# Mutations in a minibinder against a Pseudomonadota AAA domain protein

The target was an AAA domain protein from Pseudomonadota.

Target sequence: MSNLSAIGLCGPHRTGKTTLARAYAEKHGIPFVVTSTSAVFAKHGLDPAAPMDFKTRIDIQLKILDAAEEAWQKHGESAWITDRTPLDMLMYTLGDIQGGTEVDPTEVNGYASRCFDVTERLFGKLVAVQPGIPLVHEPGKAALNLPYLDHLNTVMIGLLFSESNRTPHSVIPRHVLDIEHRIRHIEQ

Starting binder sequence: MKKIKMSKSMAKGLLSTLKVADKLNKDNPEGRKYGFMLLKGYVVVLALDFGIMTEKEVQEKLKEIKKNKDKYKELKKFLKKVKKEINK

The two are predicted to dock like this:
């Protein structure tokens, strides 16, 4: 049974998701829910900076997902908003696959299934927050729109439009950067 | 509808996604699912961001493509049409 009042903002970092989630939560008088990965690493005696293979990464991500699910379930049928969903976790995992990366599809399928299942059970609405597309006449320091961010955004959009995603979703257009217009998009 | 230009950074990021999708689609049958998903994301981003289609129109087109025997090929054909519209 999904919580129709639970909202997940989806998308890469540096898109303004955190600022948007906080502003929405404040306007509507609902909790902005934050999850912590550092506690999971500490509990299992793991070093987040240590090199790890893809299998170990998946195993850790499943533990993080379990902890997040437990925390999110406590909200029951109440309204809340977050800026990190199971699809964001999946986005980063898939987004790090490169042309030469060896991937075990069985491990990825299992992890993806869990991400979609938790999303379906705990979220009523997903809203994609894309990296902005400003018109830039200034050359030089154009580090704000890294190819990596656009790659991650593409992965997230693919996940949201996947048949595996059974949670309703919408996409804030890239050129909509104003926080009030973004809030209005979420409200619809 | 105002025509939006693709930035150099956006073009590079989208090209990276296309390369990964093509590789996953070629490497093995289990990987093809994720190759299709990535190509779908690439096409949807282009269609929405450049005003080629609404979200509903994109979803209807994707449902149509899914019914085909070689849906990856059909999605690549759709991508070419979207790119052609962007470059007009």
């Amino acid at each position: 049974m999904s919580n129709l009042s639970a909202i997940g903002l989806c998308g890469p970092h540096r898109t303004g998701k955190t600022t948007l989630a906080r502003a929405y939560a404040e306007k509507h008088g609902i909790p902005f829910v934050v999850t912590s990965t550092s506690a999971v690493f500490a509990k299992h005696g793991l070093d987040p900076a240590a090199p790890m293979d893809f299998k170990t990464r998946i195993d850790i991500q499943l533990k993080i997902l379990d902890a997040a699910e437990e925390a999110w379930q406590k909200h029951g049928e109440s309204a809340w908003i977050t800026d990190r969903t199971p699809l964001d976790m999946l986005m980063y995992t898939l987004g790090d696959i490169q042309g030469g990366t060896e991937v075990d599809p069985t491990e990825v399928n299992g992890y993806a299934s869990r991400c979609f299942d938790v999303t379906e059970r705990l979220f009523g609405k997903l809203v994609a927050v894309q990296p902005g597309i400003p018109l830039v006449h200034e050359p030089g320091k154009a580090a704000l729109n890294l190819p990596y961010l656009d790659h991650l955004n593409t992965v997230m959009i693919g996940l949201l439009f996947s048949e595996s995603n059974r949670t309703p979703h919408s996409v804030i257009p890239r050129h909509v950067l104003d926080i009030e217009h973004r809030i209005r998009h979420i409200e619809q | 509808m105002k025509k939006i230009k693709m930035s150099k950074s956006m073009a590079k990021g989208l090209l990276s996604t296309l390369k990964v999708a093509d590789k996953l689609n070629k490497d093995n049958p289990e990987g093809r699912k994720y190759g299709f998903m990535l190509l779908k994301g690439y096409v949807v981003v282009l269609a929405l961001d450049f005003g080629i289609m609404t979200e509903k129109e994109v979803q209807e087109k994707l449902k149509e493509i899914k019914k085909n025997k070689d849906k990856y090929k059909e999605l690549k054909k759709f991508l070419k049409k979207v790119k052609k519209e962007i470059n007009k």

Every structure and binding outcome described here was computed, not measured.

## Mutant 1

Binder methionine 37 and lysine 66 were both mutated to leucine. Met37 had rested against target Leu94, Gly158 and Leu159, and Lys66 had formed a salt bridge with target Glu163. Predicted affinity was essentially unchanged, so the starting binder remained the working design. Leu37 no longer reached Leu94, and Leu66 touched Glu163 without the charge pairing, suggesting that neither lost interaction was essential.

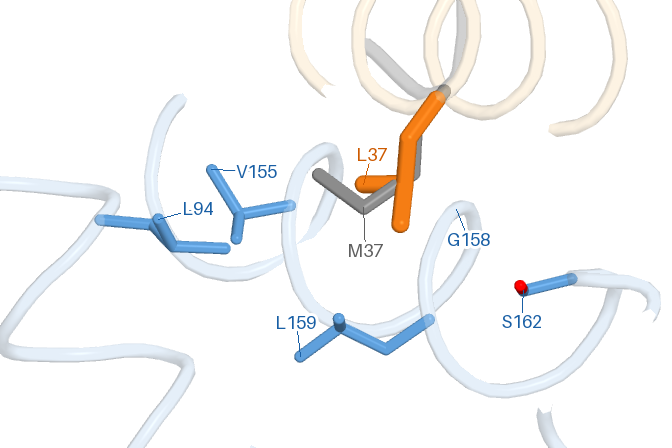
Binder methionine 37 (gray) to leucine (orange), with target Leu94, Gly158 and Leu159 (blue). Here and below, any dashes link polar atoms that lie close in one sampled model; the text counts only contacts that most of the models share.

## Mutant 2

This mutant changed lysine 33 to serine and glutamate 55 to leucine. Lys33 had grazed target Asn109, while Glu55 had lain against target Phe161. Predicted affinity decreased. Ser33 had no stable contact and Leu55 still met Phe161, leaving the decline largely unexplained.

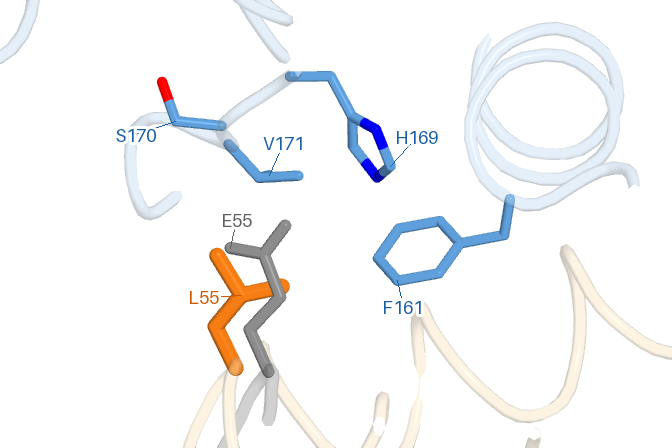
Glutamate 55 to leucine, near target Phe161, Ser170 and Val171.

## Mutant 3

Lysine 23, hydrogen-bonded to the backbone of target Gly99, was mutated to phenylalanine, and methionine 37, beside target Leu94, Gly158 and Leu159, to isoleucine. By the model, this mutant was far more likely to bind, and it became the working design. Phe23 covered target Ile97 and Gly99, while Ile37 exchanged Leu94 for target Ser162. Binder Val20 also reached Ile97, and binder Ser16 and Thr17 gained contacts with target His151. Hydrophobic packing around Ile97 may have seated the first helix better, although neither mutation was tested alone.

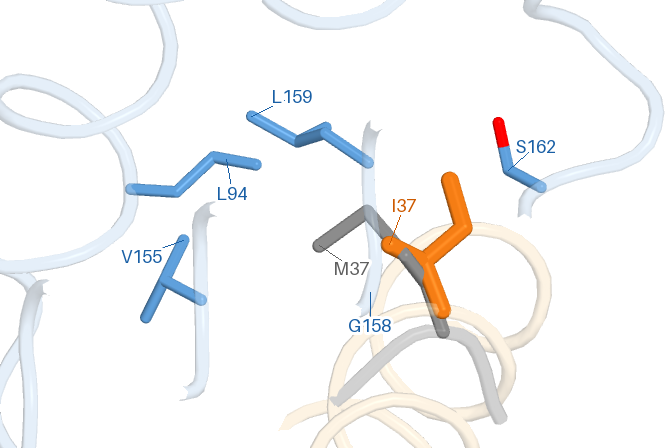
Methionine 37 to isoleucine, with target Gly158, Leu159 and Ser162.

## Mutant 4

Methionine 10 was changed to arginine and lysine 33 to histidine. Met10 had contacted target Asp150, and Lys33 had brushed target Asn109 and Ser164. Predicted affinity decreased. Arg10 touched target Ile133 and formed a salt bridge with Asp150, but repulsion from nearby target Arg174 may have outweighed these gains. His33 made no lasting contact.

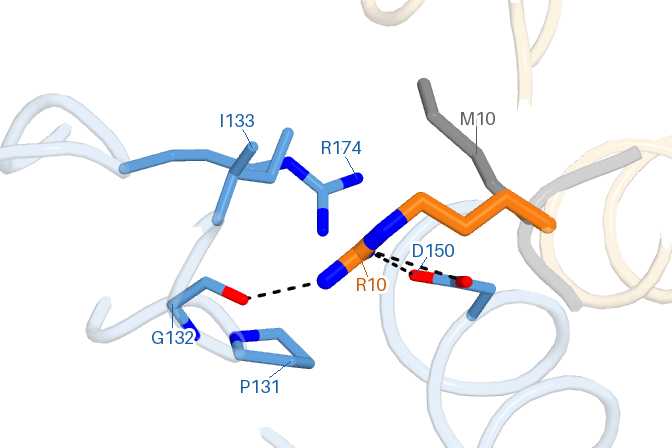
Methionine 10 to arginine, among target Ile133, Asp150 and Arg174.

## Mutant 5

The mutations were phenylalanine 23 to leucine and valine 44 to proline. Phe23 had covered target Ile97 and Gly99, and Val44 had sat against target Ile157 and Phe161. Predicted affinity decreased sharply, and no reliable complex emerged. Proline, which lacks the amide hydrogen needed for helical bonding, probably distorted the second helix, though losing the aromatic ring may also have mattered.

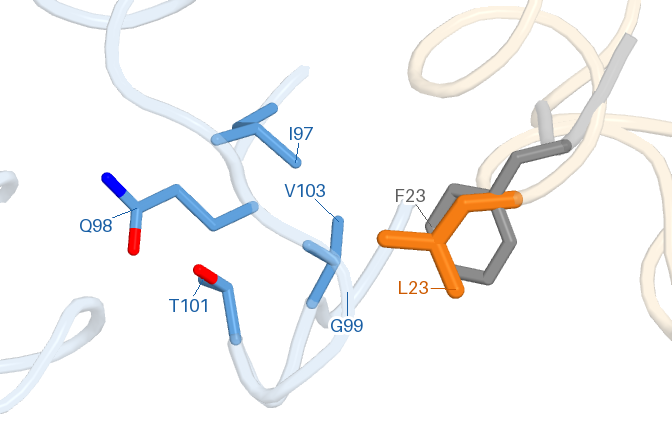
Phenylalanine 23 to leucine, beside target Ile97, Gly99 and Val103.

## Mutant 6

Glycine 13, in faint contact with target Pro147, Asp150 and His151, was mutated to leucine, and leucine 38, against target Val155, to phenylalanine. The model rated binding far less likely. Leu13 pressed on Asp150 and His151, and Phe38 added target Leu94. However, binder Ser9 lost target Leu146 and Pro147, and binder Met10 lost Asp150, suggesting that the added bulk displaced the start of the first helix.

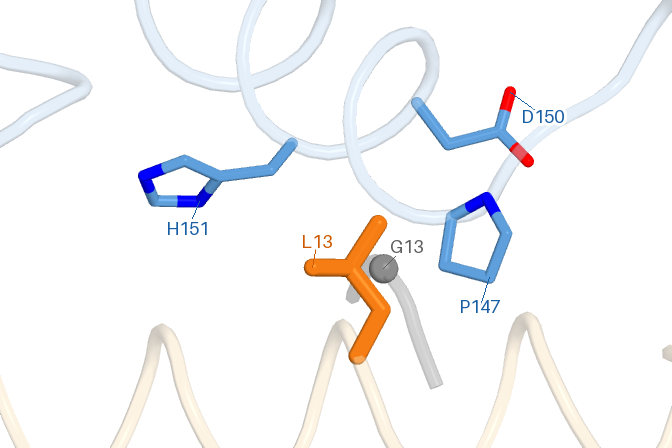
Glycine 13 to leucine, facing target Pro147, Asp150 and His151.

## Mutant 7

Leucine 38 was changed to alanine and aspartate 49 to proline. Leu38 had touched target Val155, and Asp49 had formed a salt bridge with target Arg174. A large decrease in predicted affinity followed, and the binder could not be placed with confidence. Lost hydrophobic packing and a proline in the second helix were both plausible causes.

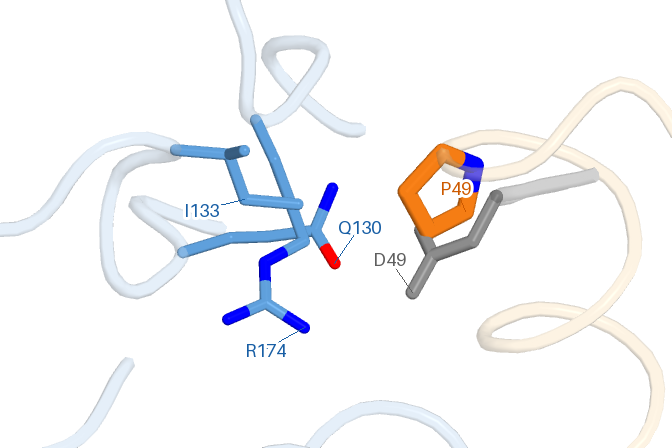
Aspartate 49 to proline, near target Gln130 and Arg174.

## Mutant 8

Aspartate 49, paired with target Arg174, was mutated to asparagine, and glutamine 59, which touched target Phe161 and hydrogen-bonded to target His169, to arginine. Predicted affinity increased, and both mutations entered the working design. Asn49 stayed against Arg174, trading the salt bridge for a hydrogen bond to target Gln130. Arg59 kept the glutamine's contacts, lay along His169 and also bonded to its backbone. Either new hydrogen bond could have contributed.

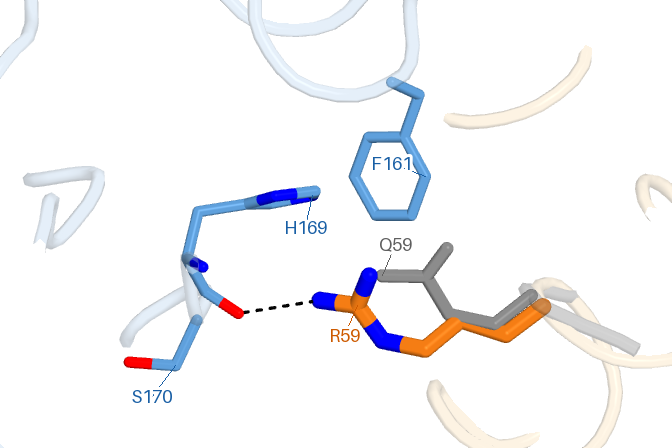
Glutamine 59 to arginine, with target Phe161 and His169.

## Mutant 9

Lysine 3 was changed to serine and aspartate 27 to leucine. Neither original residue had contacted the target consistently. The mutant was more likely to bind, by the model, and became the working design. Ser3 remained unengaged, whereas Leu27 settled against target Val103 and Pro105, making this hydrophobic contact the likelier source of the gain.

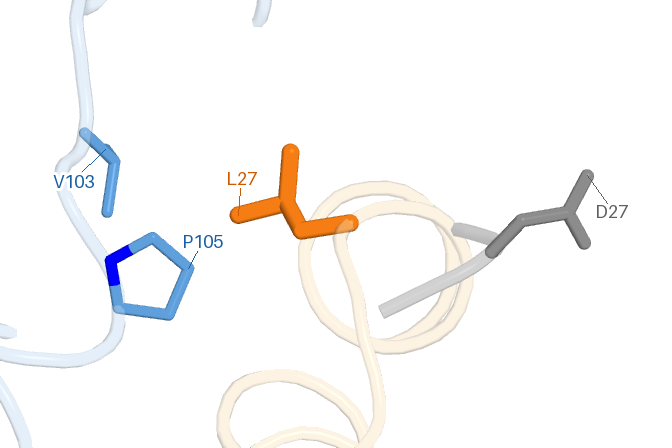
Aspartate 27 to leucine, beside target Val103 and Pro105, with the previous binder superimposed on the new pose.

## Mutant 10

The mutations were glutamate 30 to glutamine and isoleucine 37 to leucine. Glu30 had touched target Pro105 and hydrogen-bonded to target Thr106 and Asn109, while Ile37 had met target Gly158, Leu159 and Ser162. Predicted affinity held about level, and neither mutation was kept. Gln30 retained the Thr106 bonds and Leu37 had the same partners as Ile37, consistent with conservative substitutions.

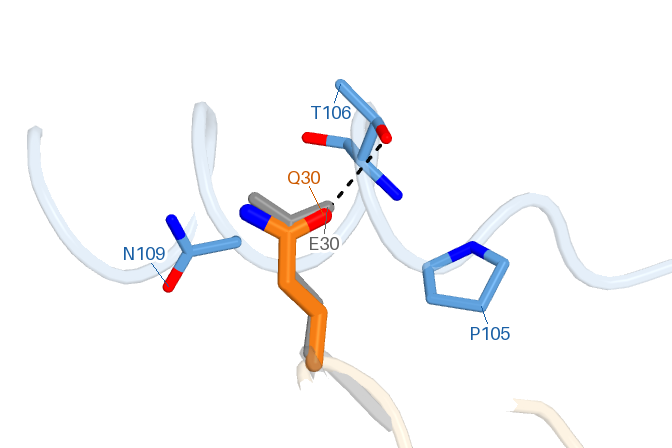
Glutamate 30 to glutamine, with target Pro105, Thr106 and Asn109.

## Mutant 11

Glycine 13, close to target Pro147, Asp150 and His151, was mutated to phenylalanine, and asparagine 49, which engaged target Gln130 and Arg174, to glycine. Binding became far less likely, by the model, with no dependable bound arrangement. The ring probably lacked room at position 13, while glycine removed the side chain that had bonded to Gln130.

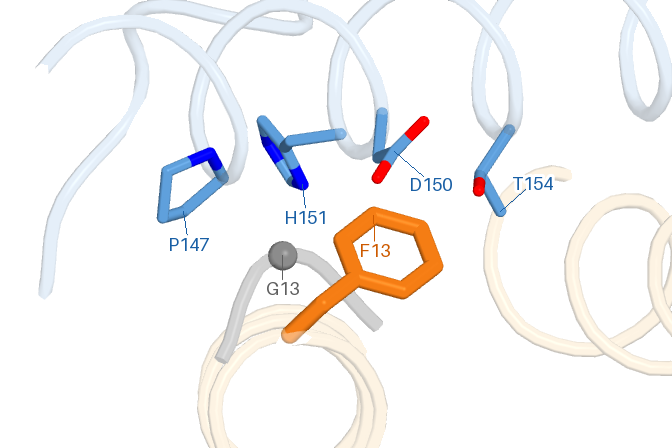
Glycine 13 to phenylalanine, facing target Pro147, Asp150 and His151.

## Mutant 12

Glutamate 30 was changed to aspartate and glutamate 55 to glutamine. Glu30 had hydrogen-bonded to target Thr106 and Asn109, and Glu55 by then touched target Ser170 and bonded to the backbone of target Val171. Predicted affinity barely moved, and the working design was retained. Gln55 preserved its predecessor's contacts. Asp30 touched target Pro105 and Asn109 without hydrogen bonds, suggesting that those bonds contributed little.

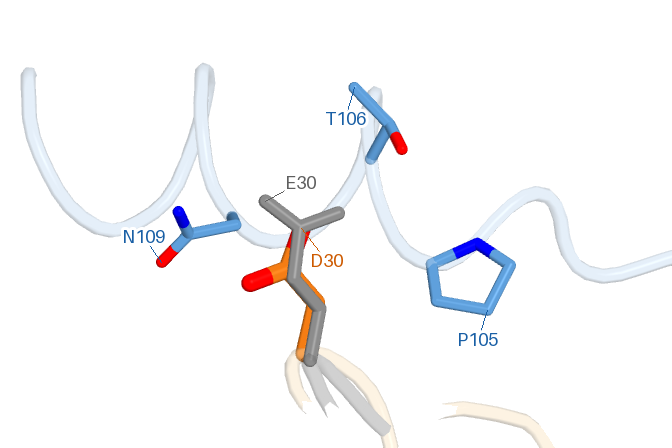
Glutamate 30 to aspartate, near target Pro105, Thr106 and Asn109.

## Mutant 13

Lysine 33, now hydrogen-bonded to target Asn109, was mutated to leucine, and valine 58, against target Phe161, to glutamine. Predicted affinity decreased greatly. Leu33 only grazed Asn109, Gln58 disengaged, and binder Lys40 and Glu55 lost their bonds to the target backbone. Despite new contacts near the binder's N-terminus, a polar residue at position 58 may have loosened the packing around Phe161.

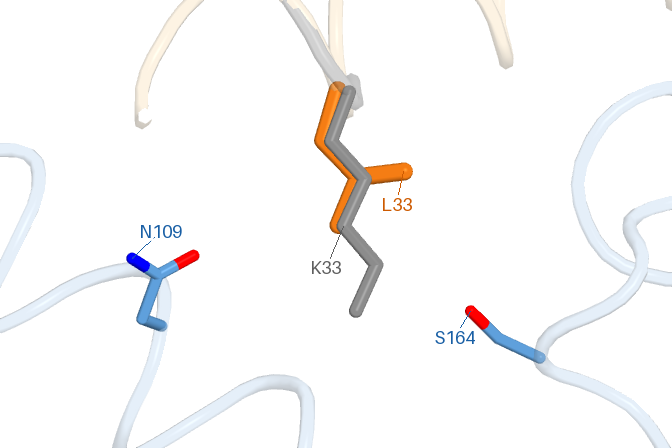
Lysine 33 to leucine, with target Asn109 and Ser164.

## Mutant 14

Serine 16 was changed to alanine and leucine 24 to methionine. Ser16 had rested on target His151, and Leu24 had skimmed target Ile97 and Val103. By the model, this mutant was about as likely to bind, and it was not adopted. Ala16 still met His151, so the hydroxyl appeared dispensable, and Met24 engaged Val103 more fully without evident benefit.

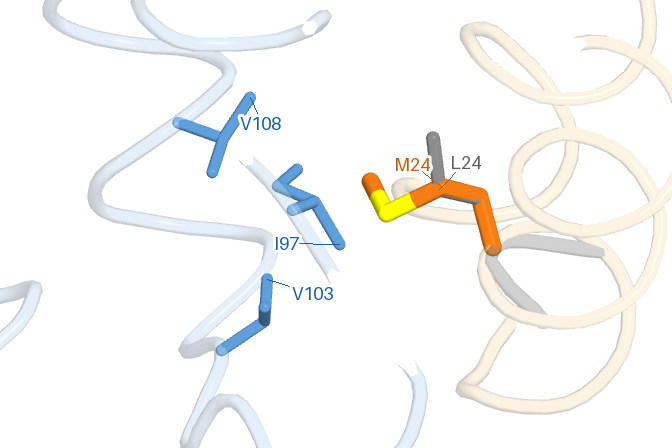
Leucine 24 to methionine, beside target Ile97 and Val103.

## Mutant 15

Leucine 24, lightly touching target Ile97 and Val103, was mutated to valine, and glycine 41, just reaching target Thr154, Ile157 and Gly158, to proline. Predicted affinity decreased steeply, and the binder's position became uncertain. Proline probably disrupted the second helix where it passed close to the target, although an effect of Val24 could not be excluded.

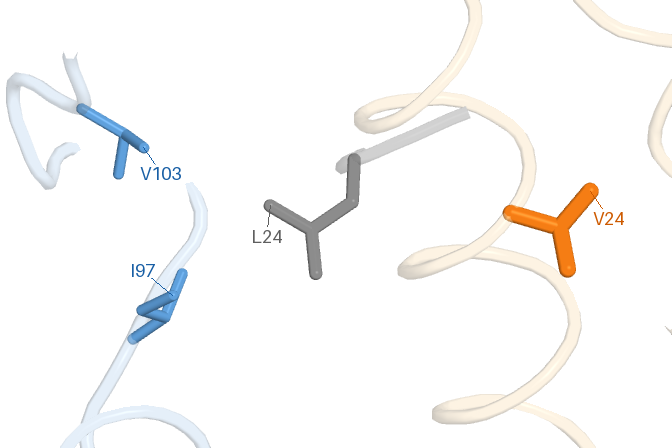
Leucine 24 to valine, near target Ile97 and Val103, with the mutant superimposed on the working design's pose.

## Mutant 16

Leucine 27 was changed to asparagine and lysine 40 to methionine. Leu27 had covered target Val103 and Pro105, and Lys40 had hydrogen-bonded to the backbone of target Phe161. The model judged binding less likely. Met40 touched Phe161 and target Ser162 without that bond, and Asn27 made no stable contact. Binder Phe23 also lost Val103, and binder Glu30 its bonds to target Thr106, suggesting that Leu27 had helped anchor this region.

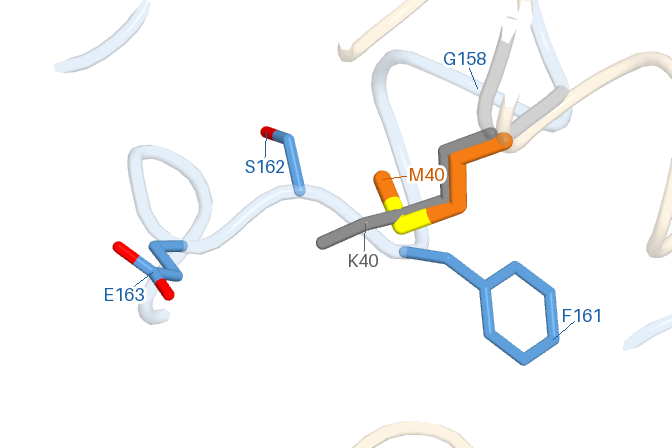
Lysine 40 to methionine, with target Phe161 and Ser162.

## Final design and interface preferences

Mutant 9 was the best design, with predicted affinity far above that of the starting binder. It carried Ser3, Phe23, Leu27, Ile37, Asn49 and Arg59.

Final binder sequence: MKSIKMSKSMAKGLLSTLKVADFLNKLNPEGRKYGFILLKGYVVVLALNFGIMTEKEVREKLKEIKKNKDKYKELKKFLKKVKKEINK

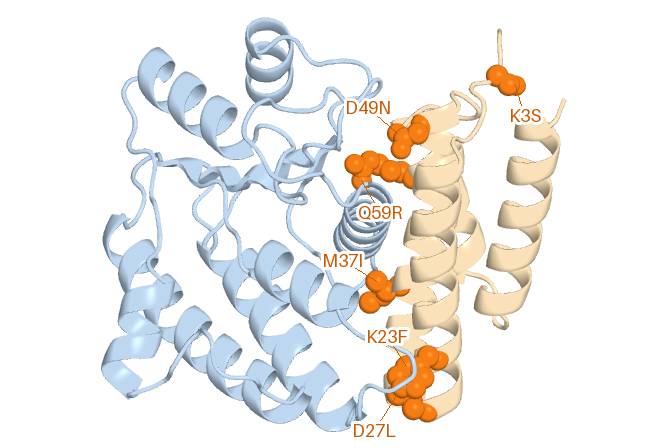
The final complex, with the target pale blue, the binder pale orange and side chains that differ from the start as orange spheres.

The predictions favored hydrophobic binder residues on two target surfaces: Phe23 and Leu27 against the patch of Ile97, Val103 and Pro105, and Ile37, Leu38, Val44 and Val58 along the stretch from Val155 to Ser162. They also favored hydrogen bonds from binder Lys40, Asn49 and Arg59 to target Phe161, Gln130 and His169, respectively. Because mutations came in pairs, these individual roles remained inferences.

Binder positions 16, 30, 37 and 55 tolerated conservative changes. The predictions disfavored bulk at position 13, arginine at 10, polar residues at 27 or 58, and proline in the second helix, as well as every mutant that replaced Lys33.